User: The binder covers a helix, a strand and the adjoining loops on the surface of bacterial 2-amino-4-hydroxy-6-hydroxymethyldihydropteridine pyrophosphokinase.

Target: MVICFLGIGSNIDDRLSNLNQSIALISDDLHINFLQVSSFYESPPMYNLNLNIFLNGVIKISTSYTPFQLLSKVKKIELKMGRKESVERYENRIIDIDILCCENEIIESNELTVPHPNIKERKFVLEPWCDIDSNYIIVNENRKVKELLAMLPDSLKLRRVN

Starting binder: MSIDEKLKEKVAEKFKEAFIKYADDPEKAKEEYFKIAKELAKELGFEINENKEKLLNNIFIVFDAFMKQSSPSEYDGISKELVDFILKIFEQ

Predicted starting complex, target first:
């Protein structure tokens, strides 16, 4: 069993319901131990252009899946949830699920990059992650999640929704 | 169906009460969640095998997390959703 962190996000319809449904689908799997879920956060609306505002969270699991098998699981959940009116090029997403990291795995392939390449730039990933494991060390950064969060500019405060 | 609905509400209340009673003892809360689910399974004629126990363990951790993050006004809804998921697990 390998510890993995997943980022979840939704910016259409009932965003909270979408995040909760994705968590339930992830937990309904014999290869997954569900461990923790963060509070959910959104950006202030003044800083978003004409895009809908995301609601984001982070999940901690342990799993017997390889990172590629976990990717396949995540993609199936996204497809299952994303069957509504899905044809728009710049459409909002019912659910996005990202593999953030899988313990000491370092993967760079066409299909999957682990740890996720944009973790250290994303306050909407690092802030909810601190709720559940602020001292976790990301293998390719050799820094704690809370240290990466502190390196970001304090130009945008997230709002905790729950 | 009407009997089923009254049973769902009774069971949801038991999950809520277990969370409130054992808020400071997550392992004891989980023991009570399993006790409630096993009693429900027995009443409805379902068997709980190892696979179902695994899935139940996952959803109880999710339930506990959602209750802790929520206000008391949301507890009834979360508890009713838990019962629905448990019934889905029983039918697998």
């Amino acid at each position: 069993m390998v510890i993995c962190f997943l980022g979840i996000g939704s910016n259409i319809d009932d965003r909270l319901s979408n995040l909760n449904q994705s968590i339930a689908l992830i937990s309904d799997d014999l290869h997954i131990n569900f461990l923790q879920v963060s509070s959910f956060y959104e950006s202030p609306p003044m800083y978003n252009l004409n895009l809908n505002i995301f609601l984001n969270g982070v999940i901690k699991i342990s799993t017997s899946y390889t990172p590629f098998q976990l990717l396949s699981k995540v993609k199936k959940i996204e497809l299952k949830m994303g069957r509504k009116e899905s044809v728009e090029r710049y459409e909002n997403r019912i659910i996005d699920i990202d593999i953030l990291c899988c313990e000491n795995e370092i993967i760079e392939s066409n299909e999957l990059t682990v740890p996720h390449p944009n973790i250290k730039e994303r306050k909407f990933v690092l802030e909810p992650w601190c709720d559940i494991d602020s001292n976790y060390i990301i293998v390719n950064e050799n820094r704690k999640v809370k240290e990466l969060l502190a390196m970001l500019p304090d130009s945008l405060k997230l709002r905790r929704v729950n | 169906m009407s009997i089923d609905e009254k049973l769902k509400e009774k069971v949801a209340e038991k999950f809520k009460e277990a969370f409130i009673k054992y808020a400071d003892d997550p392992e004891k809360a989980k023991e009570e969640y399993f006790k409630i689910a096993k009693e429900l399974a027995k009443e409805l004629g379902f068997e709980i095998n190892e696979n179902k126990e695994k899935l139940l363990n996952n959803i109880f951790i999710v339930f506990d997390a959602f209750m802790k993050q929520s206000s008391p006004s949301e507890y009834d809804g979360i508890s009713k959703e838990l019962v629905d998921f448990i019934l889905k697990i029983f039918e697998q």

Expert: Structures and outcomes here all come from computation, with nothing measured in an assay. Each design makes substitutions in the binder and is compared with the baseline, the best design so far.

User: In the binder's third helix, L55 packs against target D28, D29 and L30, and F66 against N20, I23 and V37. In its fourth, F85 meets target A24. Does L55Q/F66Y/F85Q hurt or help binding?

Expert: It hurts badly in the prediction, leaving no reliable pose. All three substitutions add polarity, which may spoil hydrophobic packing.

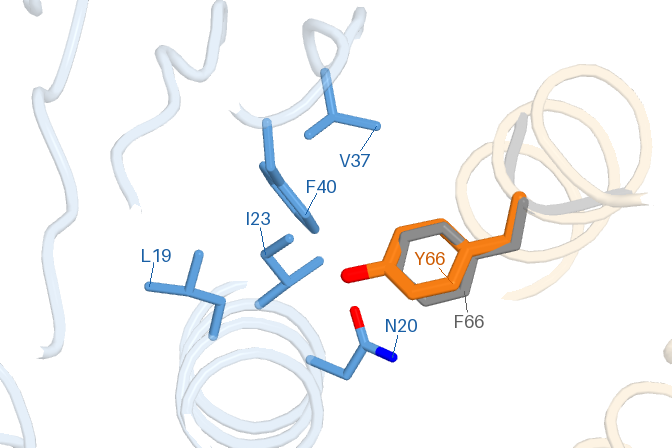
F66Y overlaid on the baseline pose near target N20, I23 and V37, with the old side chain gray, the new orange and target residues blue. Only one of the repeated predictions is pictured each time, with dashes for its possible hydrogen bonds; the text follows the consensus of the predictions, so the two can differ.

User: Binder N51 and L55 share target L30, while A65 grazes target V37. Which way does N51G/L55F/A65I move binding?

Expert: Sharply downward in the model, with no convincing placement. Glycine may loosen the helix, or the larger side chains may crowd the interface.

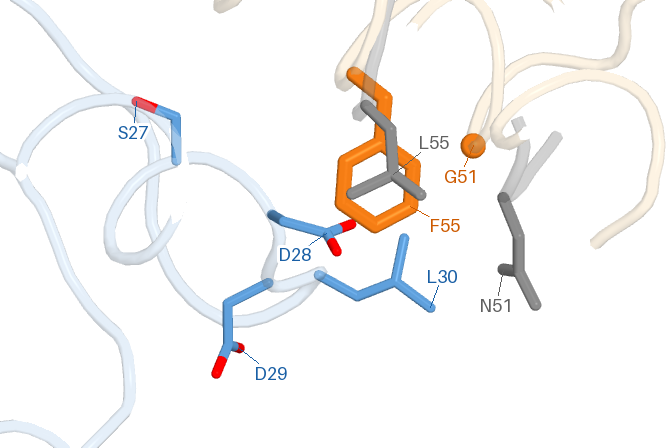
L55F and N51G beside target D28, D29 and L30.

User: Binder Q69 hydrogen-bonds to the backbone of target V37 and S38. Does Q69N compromise binding?

Expert: No, predicted binding is about the same, and the baseline stands. The shorter amide only brushes target S38, S39, R160 and N162, so those bonds seem dispensable here.

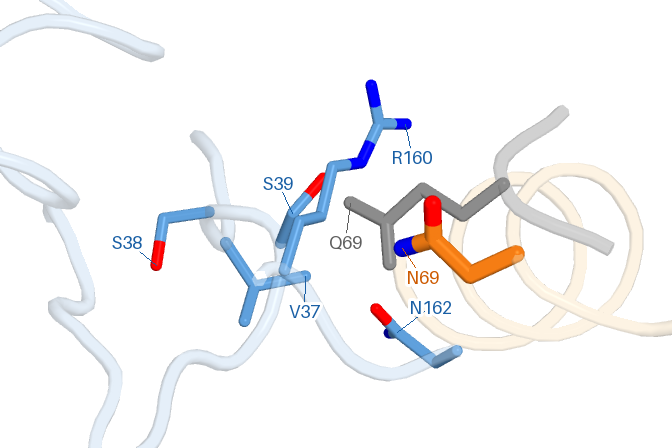
Q69N near target S38, S39 and N162.

User: Binder N58 hydrogen-bonds to the backbone of target S27, I32 and F34, Q92 bonds to D28, and L55 lies on the D28–L30 loop. Would L55Y/N58F/Q92F be an upgrade?

Expert: No, a large predicted downgrade, without a dependable pose. Phenylalanine cannot replace an amide's hydrogen bonds, and three new rings may not fit.

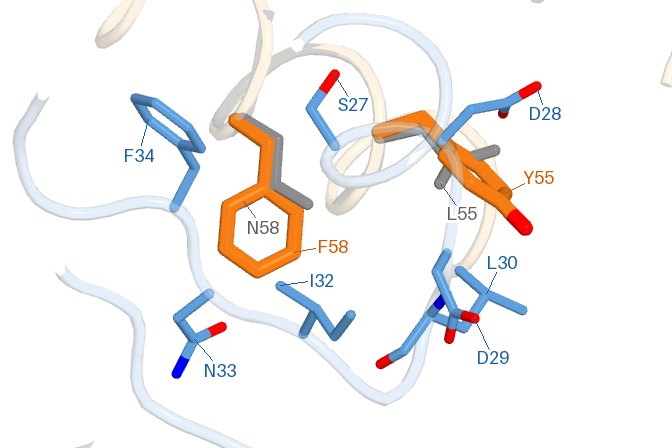
N58F and L55Y overlaid on the baseline pose, near target S27, L30 and F34.

User: Binder K54 packs on target L30 and bonds to I32 and N33, A65 skims V37, and K88 forms a salt bridge with D28. Is binding worse or better with K54R/A65M/K88R?

Expert: Much worse, most likely, going by the model. M65 packs on target V37, but R54 bonds only to the L30 backbone and R88 finds no steady partner. Preserving charge apparently doesn't preserve geometry.

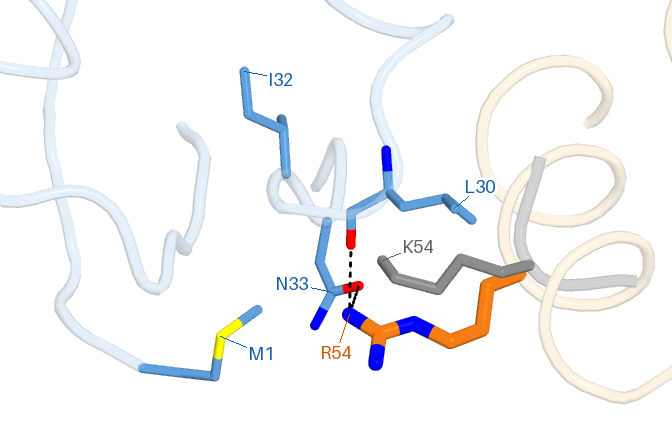
K54R beside target L30, I32 and N33.

User: Binder N51 rests on target L30. Say whether N51D hurts or helps.

Expert: It helps predicted binding and becomes the baseline. D51 still rests on target L30, so the contacts don't explain the gain.

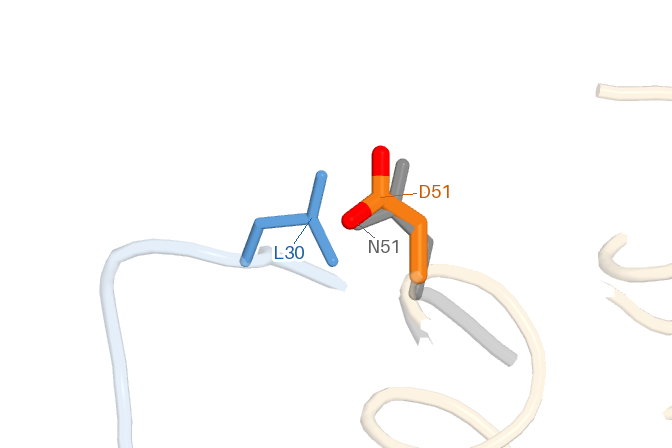
N51D against target L30.

User: Binder L55 covers target D28–L30, N58 bonds to the S27 and I32 backbone, and I89 grazes D28. What direction does binding take with L55A/N58L/I89S?

Expert: Steeply downward, as computed, and the pose is uncertain. Alanine probably leaves a gap, and leucine's side chain cannot hydrogen-bond.

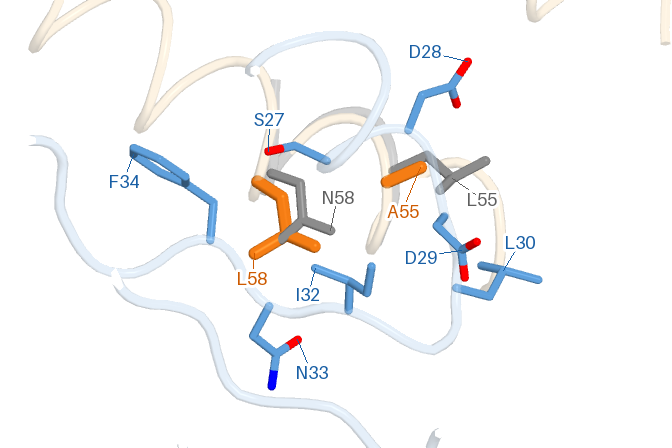
N58L and L55A overlaid on the baseline pose, near target S27, L30 and I32.

User: Binder D51 touches target L30, Q69 bonds to the S38 backbone, and E81 brushes S17. Tell me if D51S/Q69R/E81H compromises binding.

Expert: Yes, modelled binding weakens. S51 keeps target L30, while H81 holds nothing. R69 bonds to target V37, S39 and D131, but nears the like-charged R160. That repulsion, losing D51, or the disappearance of binder K88's salt bridge could outweigh the additions.

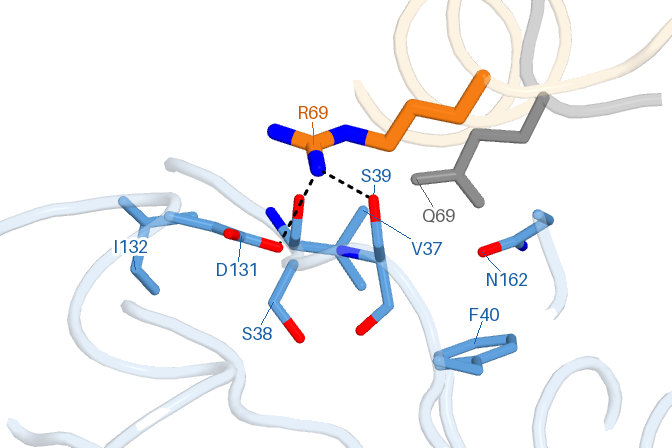
Q69R among target V37, S39 and D131.

User: Binder L55 contacts target D28–L30, F66 contacts N20 and I23, and K88 pairs with D28. Suppose L55M/F66L/K88N is swapped in. Is that an upgrade?

Expert: No, a major downgrade in the prediction. M55 loses target D29, L66 loses I23, and N88 has a hydrogen bond to D28 instead of a salt bridge. Hydrophobicity without the matching shape may be insufficient.

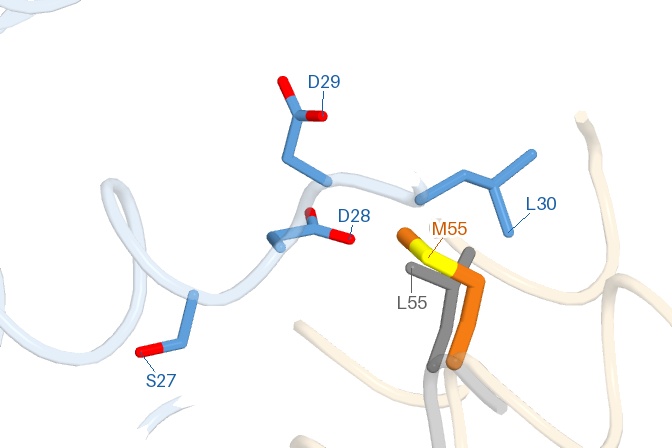
L55M beside target D28, D29 and L30.

User: Binder D51 and K54 lean on target L30, K54 bonds to N33, and I61 packs on F34. Does D51V/K54S/I61W make binding worse or better?

Expert: Far worse, the model suggests, with no trustworthy pose. Serine may be too short to reach target N33, and tryptophan too bulky.

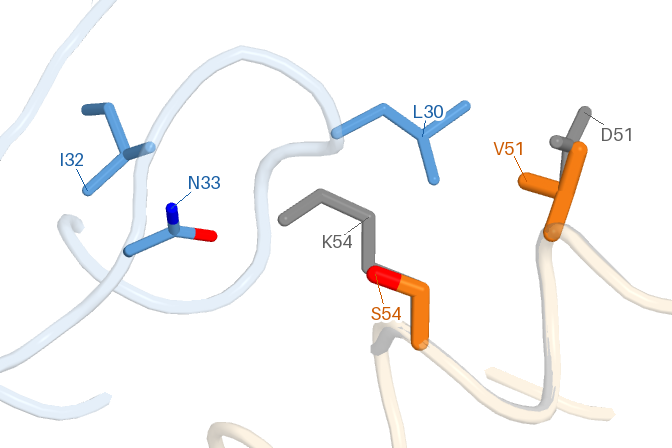
K54S and D51V overlaid on the baseline pose, near target L30 and N33.

User: Binder F66 packs on target N20 and I23, Q69 bonds to the S38 backbone, and F85 covers Q21, A24 and L25. Does F66M/Q69N/F85R hurt or help?

Expert: It helps, computationally, and all three carry forward. M66 keeps target N20, R85 merely grazes A24, and N69 bonds to the S38 and F40 backbone. Q69N alone was neutral on an earlier baseline, so its neighbours may let it settle differently.

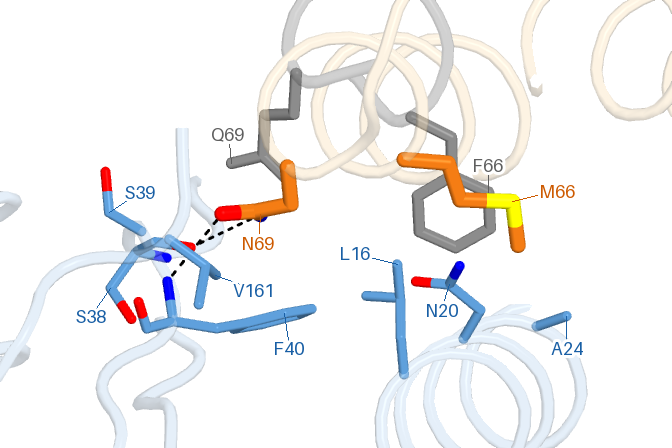
Q69N and F66M near target N20, S38 and F40.

User: Binder V62 packs on target I23, A24 and F34, while binder A23 and I78 have no steady target contact. Which way does A23L/V62A/I78V shift binding?

Expert: Upward in the prediction, making a new baseline. A62 keeps only target F34, but binder M66 gains target I23 and A24, and N58 gains the D29 backbone. Alanine may make room for closer seating, though the other two substitutions, still without contacts, could contribute.

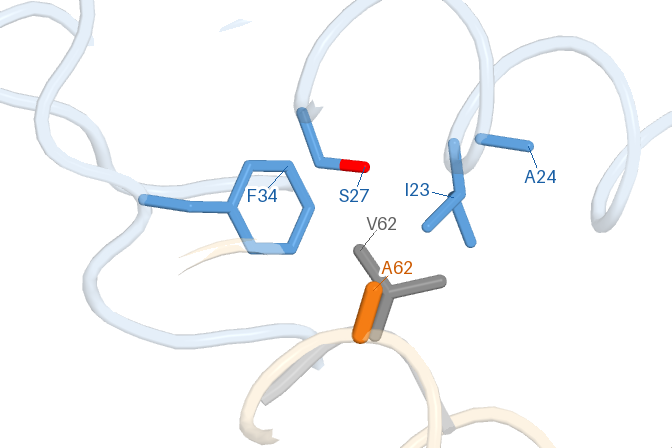
V62A beside target I23, A24 and F34.

User: Binder L55 spans target D28–L30, E74 skims L16, and R85 now hydrogen-bonds to A24 and S27. Is binding compromised by L55I/E74R/R85F?

Expert: Yes, it is expected to weaken. R74 gains a salt bridge to target D14 and F85 packs on Q21, A24 and L25. However, I55 loses target D29, the arginine's bonds at 85 vanish, and binder N69 releases target F40. Those losses may dominate.

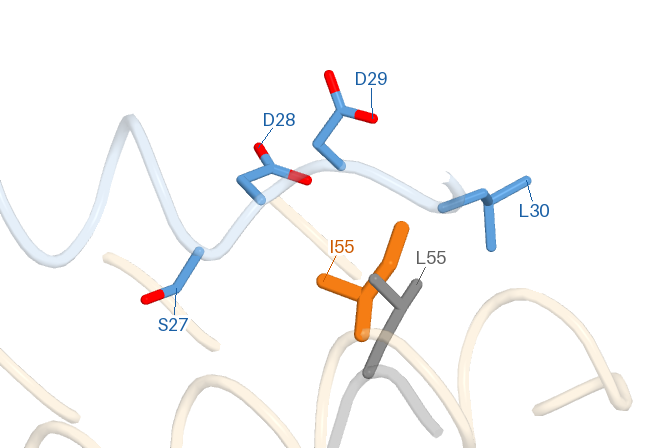
L55I next to target D28, D29 and L30.

User: Binder I61 sits on target F34. Would I61V be an upgrade?

Expert: No, more of a wash in the model, so I61 stays. Valine packs on target F34 and L35, suggesting that a slightly smaller branched side chain suffices.

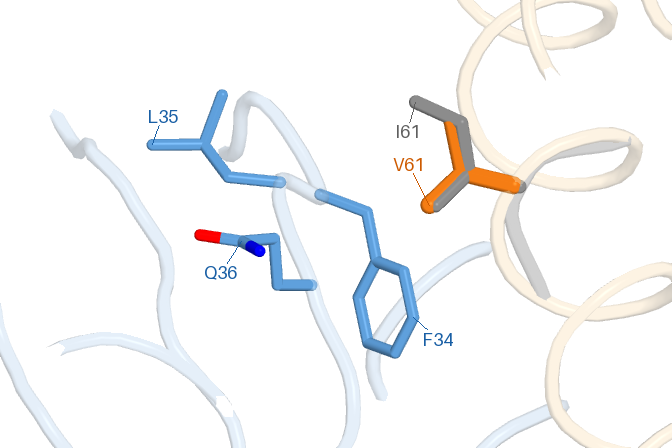
I61V against target F34 and L35.

User: Binder M66 packs on target N20, I23 and A24, N69 bonds to the S38 and F40 backbone, and loop residue S71 grazes N162. Does binding get worse or better with M66I/N69D/S71G?

Expert: Much worse, by prediction. I66 retains only target N20, G71 loses contact, and D69 drops both bonds. Aspartate lacks asparagine's hydrogen-bond donor, which may matter here.

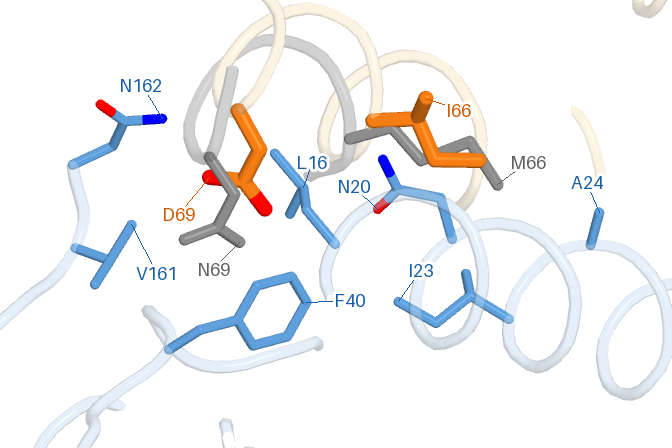
N69D and M66I near target N20, I23 and F40.

User: Binder I61 meets target F34, M66 covers N20, I23 and A24, and S70 brushes L16, N20 and N162. Does I61W/M66N/S70T hurt or help?

Expert: It hurts modelled binding severely. W61 stays on target F34, but binder A62 leaves it, and T70 barely makes contact. N66 bonds to target N20 yet abandons I23 and A24, probably a poor trade for hydrophobic packing.

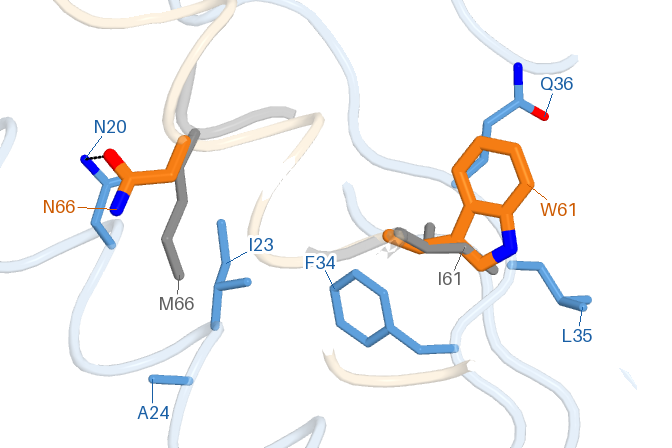
M66N and I61W near target N20, I23 and F34.

User: Binder K54 packs on target L30 and bonds to N33. Indicate the direction of any change with K54Q.

Expert: No real change is predicted, so K54 stays. Glutamine keeps both contacts, suggesting that the charge is unnecessary.

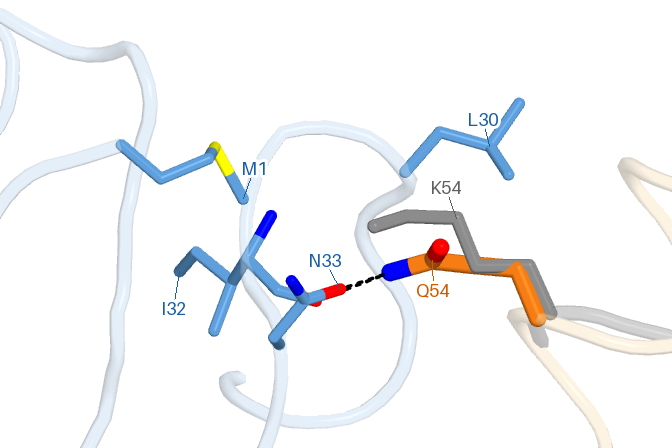
K54Q beside target L30 and N33.

User: Which design is best overall?

Expert: The one carrying A23L/N51D/V62A/F66M/Q69N/I78V/F85R, predicted to bind far better than the start, with a confidently modelled interface.

Final binder: MSIDEKLKEKVAEKFKEAFIKYLDDPEKAKEEYFKIAKELAKELGFEINEDKEKLLNNIFIAFDAMMKNSSPSEYDGVSKELVDRILKIFEQ

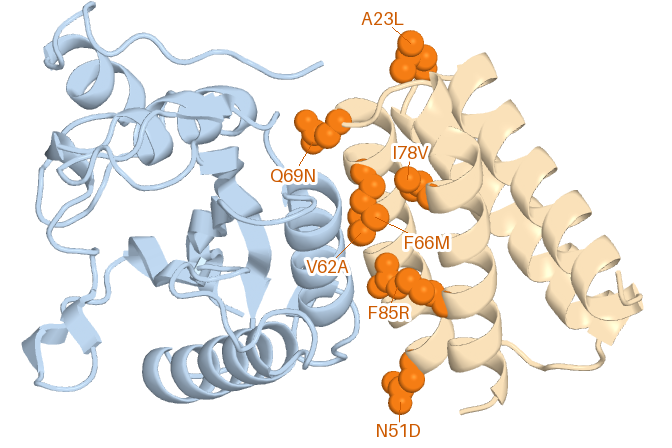
The final complex, with the target pale blue, the binder pale orange and side chains that differ from the start as orange spheres.

User: What does this target want from a binder?

Expert: The predictions favor a closely fitted third helix. Around target L30, they prefer aspartate at binder position 51, lysine or glutamine at 54, and leucine at 55. Asparagines at 58 and 69 bond to exposed target backbone. Isoleucine or valine at 61 and alanine at 62 suit target F34, while methionine at 66 covers target N20, I23 and A24. From the fourth helix, arginine at 85 reaches target A24 and S27.

They disfavor replacing binder L55 or N58, tryptophan at 61, polar residues at 66, and charges at 69. Those substitutions all came bundled with others, so their individual costs remain uncertain.